# Shaping a minibinder for ribosomal protein bL21

The target is bL21, a protein of the large ribosomal subunit, from Heliobacterium modesticaldum.

Target sequence: MFAIIETGGKQYKVQQGDVLKVEKLEANPGDVVEIDRVFAVSKDGELKVGAPTVEGAKVLLKVEDHGKGKKIIIFKYKPKKNYRRKQGHRQAFTQVRVEAIQA

Starting minibinder, 79 residues: DRLMRDVYRFVRLFAEAAARGDDGRARRLRRELRRAVAESPDPEAFSIAFVVEAARVLQRDPDNPRLHRTLERALKALQ

The predicted pose of the binder on its target:
Amino acid sequence: MFAIIETGGKQYKVQQGDVLKVEKLEANPGDVVEIDRVFAVSKDGELKVGAPTVEGAKVLLKVEDHGKGKKIIIFKYKPKKNYRRKQGHRQAFTQVRVEAIQA
Amino acid sequence: DRLMRDVYRFVRLFAEAAARGDDGRARRLRRELRRAVAESPDPEAFSIAFVVEAARVLQRDPDNPRLHRTLERALKALQ
């Protein structure tokens, strides 16, 4: 059983028990977040596809931690002022465990 | 982005086949889609993107059972 979900503008394929990093969620470690933007659910070899979401489907994500990725140095290929200037950028994320897929 | 261009192209081609009732074309497109996913540098990302785009196309045309059936069969072929 798996689901395709969207949170924070990004899409993920998830199965119960998975641990993954998603776009930052406004929640504390230990909280359970419900995701209702479920685009597809596969259960017992049957696939349901939403238009755009599968009605009644939810995915429960247990928040484990928050973090930021390593700084990414962005260089442009053109010789512009930004090319000569290092820009640090970190992607904020939330690490979650897939607690349940309810379809 | 080449992955997304390929995804959009396949969804468009399936929609055209559905609009024409061209089941033979749709069947050939399913084979082509499976090949494209298998040959992709990131087959899982390709499959996720295809599911998401198919769902969005169905949202924009909700009273089209032929399109829904055509895209659903395409998605089943990826499993």

The site spans the target's strands and nearby loops. It mixes hydrophobic side chains (Ile4, Phe39, Leu47, Val49) with polar ones (Glu6, Gln11, Lys13) and includes a loop carrying Ala51 and Pro52. The binder meets it mainly with helices 3 and 4.

Every structure and binding verdict here comes from prediction, not measurement. Each trial makes one substitution in the template, the best design so far.

## 1. Isoleucine in place of Leu58

Against the template, isoleucine in place of Leu58 sharply lowers predicted affinity. The leucine, on helix 3, rests against the target's Ala51, and the variant cannot be placed reliably on the target. Isoleucine branches closer to the backbone, which may be awkward in this template. Leucine stays.

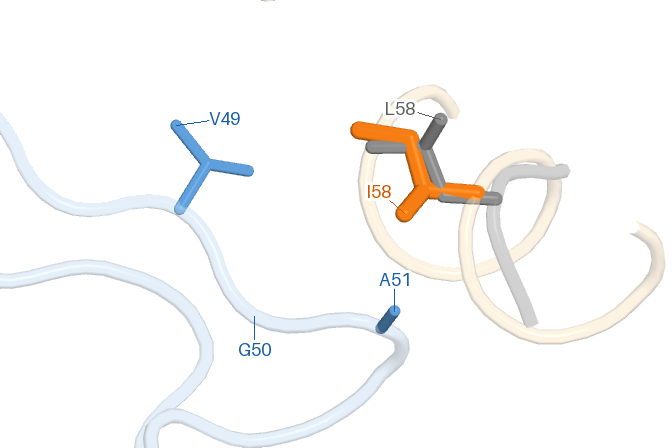
Isoleucine (orange) in place of Leu58 (gray), overlaid on the template's pose, with target residues Val49, Gly50 and Ala51 in blue. In every panel, a dashed line is a polar contact in that particular model; the description keeps to bonds found in a majority of the models.

## 2. Methionine in place of Ala55

The Met55 variant is expected to bind far less avidly than the template. Ala55, on helix 3, sits against the target's Pro52, and with methionine no convincing complex emerges. A long side chain probably overfills a space suited to a methyl group.

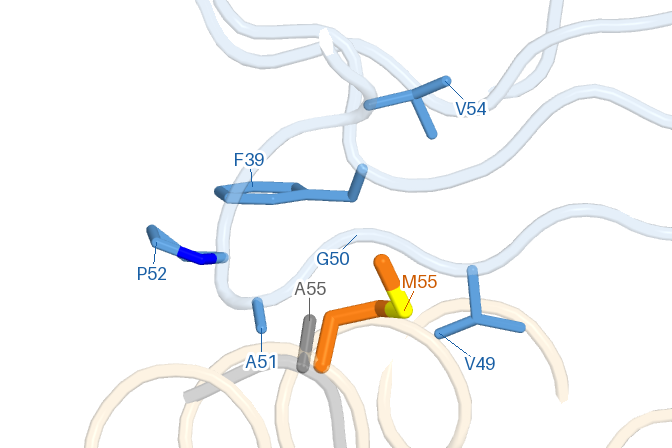
Methionine in place of Ala55, overlaid on the template's pose near target residues Phe39, Val49 and Pro52.

## 3. Leucine in place of Ala55

The predicted effect of leucine here is strongly detrimental. Alanine's contact with the target's Pro52 again gives way to an uncertain binding mode. Two differently shaped hydrophobic residues fare alike, suggesting that size is the problem, and alanine is kept.

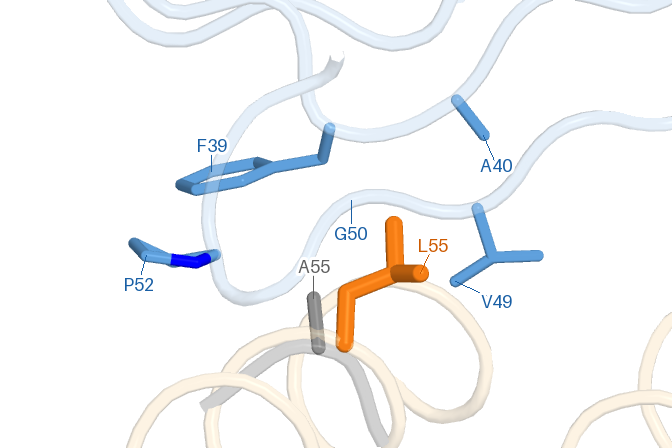
Leucine in place of Ala55, overlaid on the template's pose near target residues Phe39, Ala40 and Pro52.

## 4. Phenylalanine in place of Gln59

Relative to the template, phenylalanine in place of Gln59 greatly reduces computed affinity. The glutamine, one helical turn beyond Ala55, lies against the target's Ala51 and Pro52. The variant has no dependable placement, perhaps because a rigid ring crowds that loop.

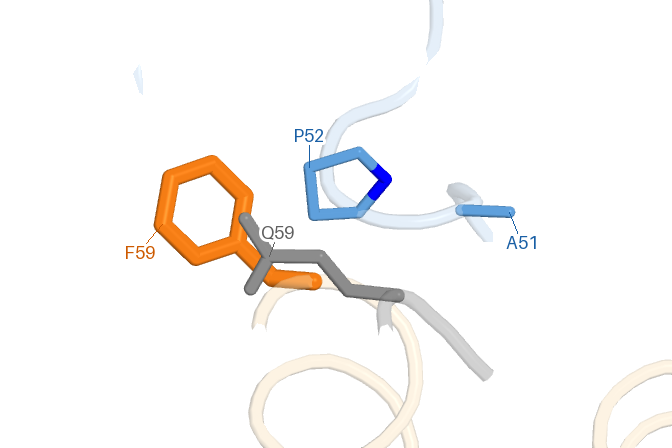
Phenylalanine in place of Gln59, with target residues Ala51 and Pro52.

## 5. Glutamine in place of Lys76

The Gln76 variant is predicted to bind far more avidly than the template. The lysine, on helix 4, only grazes the target's Leu47, whereas glutamine hydrogen-bonds to the target backbone at Gly45 and Leu47. Its amide can both donate and accept hydrogen bonds, which plausibly suits exposed backbone.

Elsewhere, binder Ala55 gains contact with target Phe39, and binder Glu72 with target Lys48. This variant becomes the template.

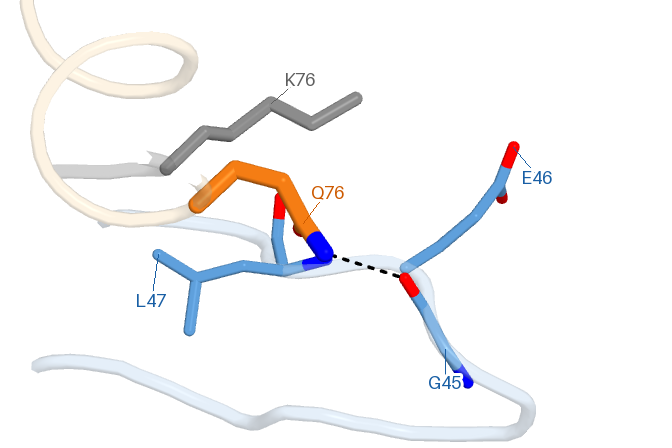
Glutamine in place of Lys76, with target residues Gly45, Glu46 and Leu47.

## 6. Aspartate in place of Glu72

The expected effect of aspartate in place of Glu72 is a large loss of affinity. From helix 4, the glutamate lies along the target's Lys48 and Val49 and hydrogen-bonds to the Val49 backbone. The variant finds no reliable fit. Aspartate keeps the charge but is one carbon shorter, so reach seems to matter.

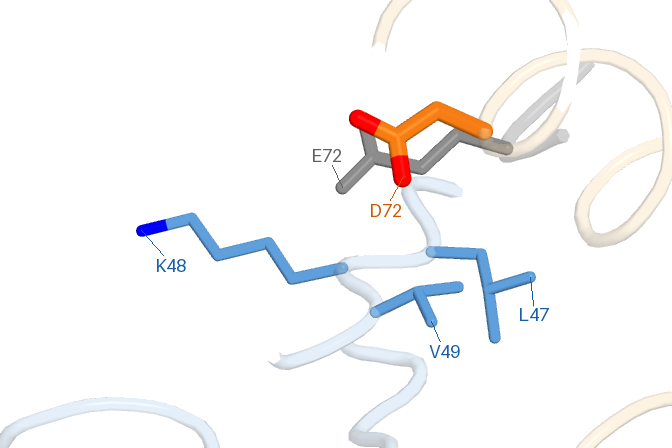
Aspartate in place of Glu72, overlaid on the template's pose near target residues Leu47, Lys48 and Val49.

## 7. Glycine in place of Gln59

With the template as the baseline, glycine in place of Gln59 raises predicted affinity. Where glutamine presses on the target's Ala51 and Pro52, glycine hardly reaches them. Binder Val51 also loses contact with target Phe39, binder Glu72 with target Lys48, and binder His68 gives up a hydrogen bond to the target's Val49 backbone.

These losses do not explain the gain, though removing the side chain may ease crowding at the loop. Gly59 is carried forward.

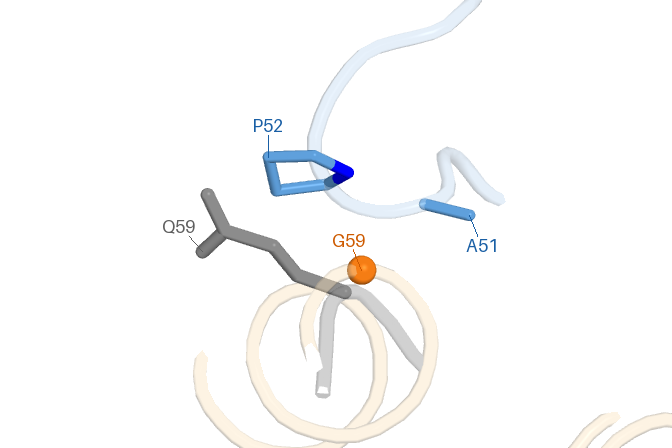
Glycine in place of Gln59, with target residues Ala51 and Pro52.

## 8. Isoleucine in place of Leu58, in the current template

The Ile58 variant is expected to bind about as well as the template, which stays unchanged. Both side chains touch the target's Ala51, and binder His68 and Glu72 gain hydrogen bonds to the target's Val49 backbone.

The same substitution is very costly in trial 1, so context matters. Gln76 and Gly59 are both present now, and neither alone can be credited with the tolerance.

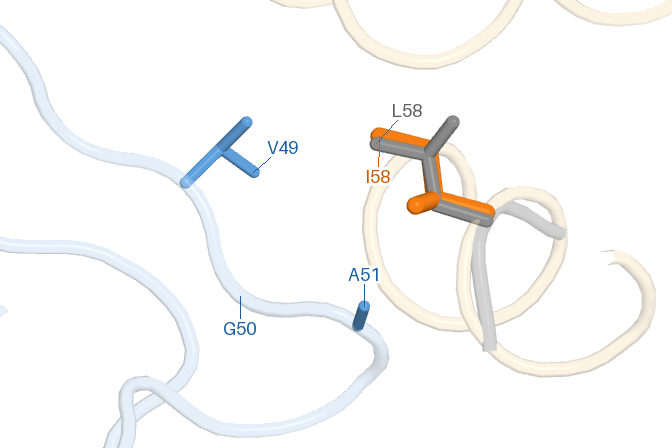
Isoleucine in place of Leu58, with target residues Val49, Gly50 and Ala51.

## 9. Lysine in place of Ile48

The modelled effect of lysine in place of Ile48 is severely detrimental. The isoleucine, on helix 3, nestles against the target's Ile4 and Lys13, while the variant yields no trustworthy complex. Lysine probably sacrifices hydrophobic packing and brings two positive charges together.

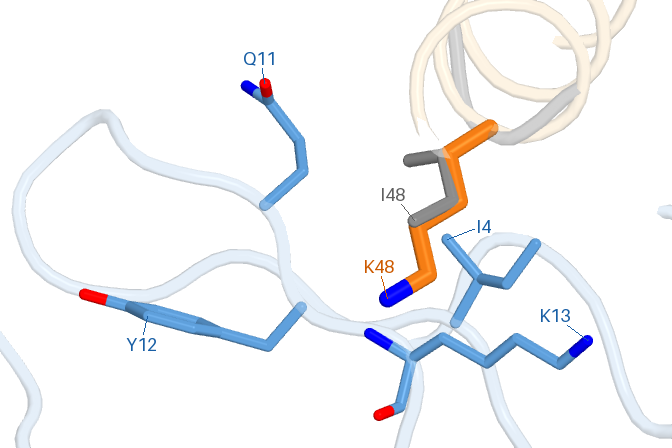
Lysine in place of Ile48, overlaid on the template's pose near target residues Ile4, Gln11 and Lys13.

## 10. Serine in place of Gln76

Serine in place of Gln76 keeps predicted affinity near baseline. In this template, glutamine only brushes the target's Gly45 and Leu47, and serine makes no lasting contact. The gain in trial 5 may therefore owe something to removing lysine. Glutamine stays.

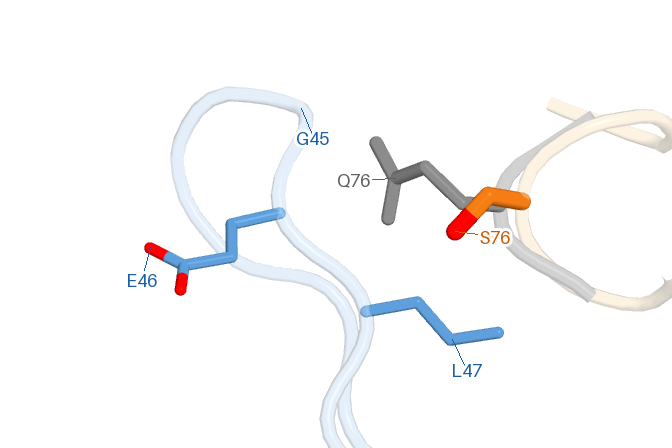
Serine in place of Gln76, with target residues Gly45, Glu46 and Leu47.

## 11. Alanine in place of Leu58

The Ala58 variant is predicted to bind less avidly than the template. Like leucine, alanine touches the target's Ala51, but it presumably buries less hydrophobic surface.

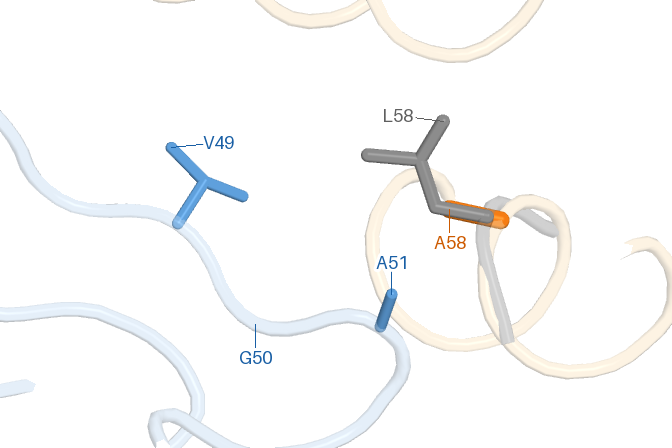
Alanine in place of Leu58, with target residues Val49, Gly50 and Ala51.

## 12. Tyrosine in place of Gly59

The computed effect of tyrosine in place of Gly59 is a steep drop in affinity. Tyrosine restores packing against the target's Ala51 and Pro52, but binder Ala55, Leu58 and Leu75 lose their respective contacts with target Phe39, Ala51 and Leu47. The ring may prop the surfaces apart, consistent with the result for phenylalanine.

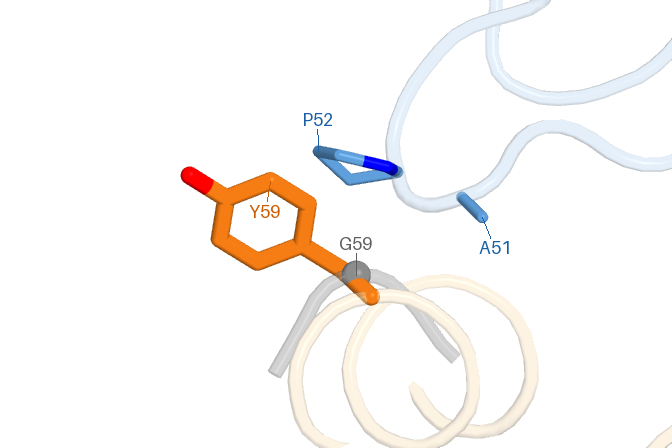
Tyrosine in place of Gly59, with target residues Ala51 and Pro52.

## 13. Threonine in place of Leu58

Compared with the template, threonine in place of Leu58 lowers predicted affinity. Contact with the target's Ala51 survives, but through a smaller, more polar side chain. Taken with alanine and isoleucine, this suggests that the current template prefers hydrophobic bulk here.

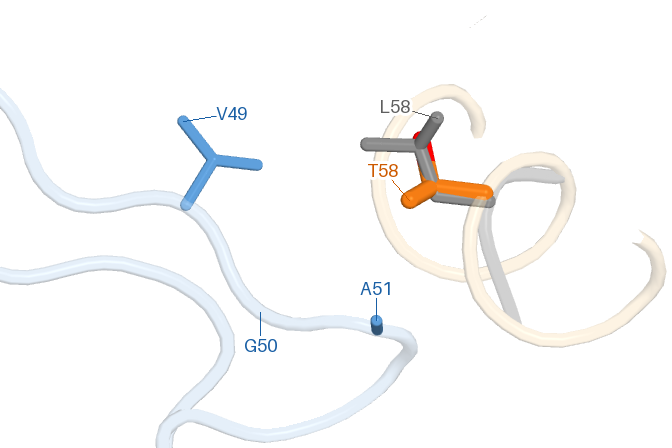
Threonine in place of Leu58, with target residues Val49, Gly50 and Ala51.

## 14. Arginine in place of Ala36

The Arg36 variant is predicted to bind about as well as the template. Neither residue makes sustained target contact from this spot on helix 2, which probably explains the indifference to size and charge. Alanine is retained.

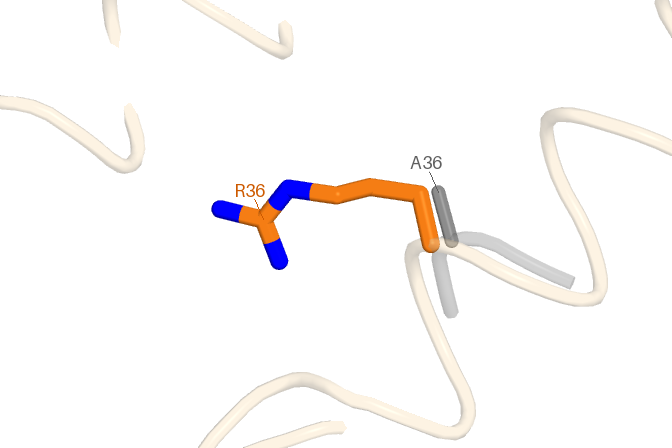
Arginine in place of Ala36, with no target residue close enough to be drawn.

## 15. Arginine in place of Ile48

The expected effect of arginine in place of Ile48 is strongly detrimental. The binder adopts a different pose, with arginine against the target's Pro52 instead of isoleucine's partners, Ile4 and Lys13. As with lysine, a long, positive side chain appears to suit the original patch poorly.

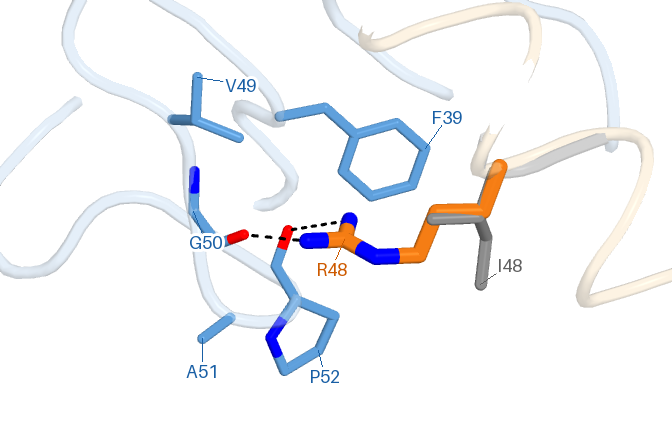
Arginine in place of Ile48, with the template overlaid on the variant's pose near target residues Phe39, Ala51 and Pro52.

## 16. Leucine in place of Arg56

Leucine in place of Arg56 leaves modelled affinity at about the template's level. On helix 3, a salt bridge to the target's Glu6 is exchanged for packing against its Phe39. The two interactions may be of similar worth, and arginine stays.

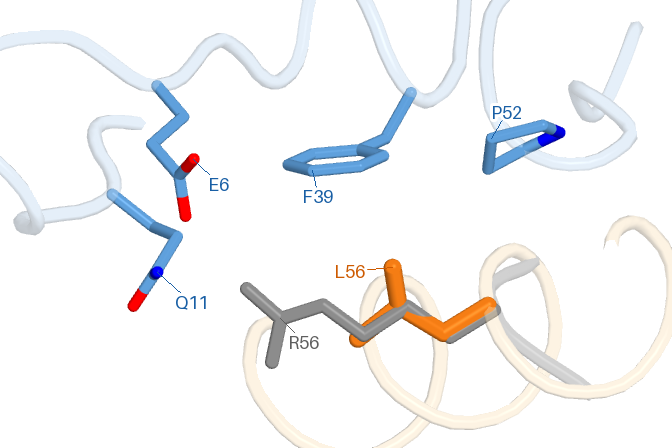
Leucine in place of Arg56, with target residues Glu6, Gln11, Phe39 and Pro52.

## 17. Alanine in place of Leu75

The Ala75 variant is predicted to bind more avidly than the template. Leucine sits against the target's Leu47 and Val49, which alanine only skims. Meanwhile, binder His68 and Glu72 gain hydrogen bonds to the target's Val49 backbone, and Glu72 regains contact with target Lys48. A smaller side chain may let helix 4 settle against that strand. Ala75 is kept.

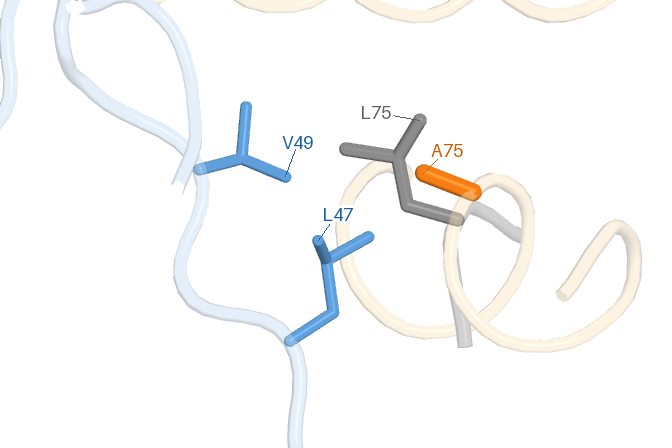
Alanine in place of Leu75, with target residues Leu47 and Val49.

## What this target wants from a binder

The best design combines Gly59, Ala75 and Gln76, and is predicted to bind far better than the start.

Final sequence: DRLMRDVYRFVRLFAEAAARGDDGRARRLRRELRRAVAESPDPEAFSIAFVVEAARVLGRDPDNPRLHRTLERAAQALQ

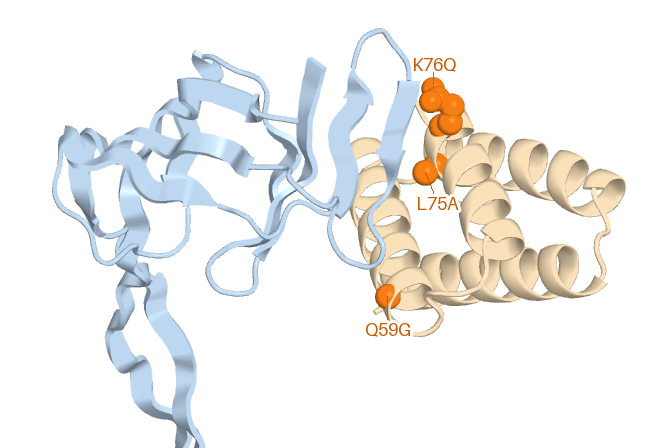
The final complex, with the target pale blue, the binder pale orange and the side chains that differ from the start as orange spheres.

On binder helix 3, the predictions favor hydrophobic Ile48 by the target's Lys13, small Ala55 against its Phe39 and Pro52, and a leucine-sized hydrophobic residue at 58 against its Ala51. Glycine is the best of the residues tried at 59. Position 56 accepts either arginine for target Glu6 or leucine for target Phe39. Binder Val51 meets target Ile4, and binder Val52 meets target Gln11 and Phe39, though neither valine is varied here.

On helix 4, the predictions favor hydrogen bonds to the target backbone: binder His68 and Glu72 reach target Val49, and binder Gln76 reaches target Gly45 and Leu47. Glutamate's length appears important at 72, whereas serine does about as well as glutamine at 76 where tested. Alanine is preferred to leucine at 75.

The predictions argue against positive side chains at binder position 48, bulk at 55, small residues at 58, aromatic rings at 59, aspartate at 72 and lysine at 76.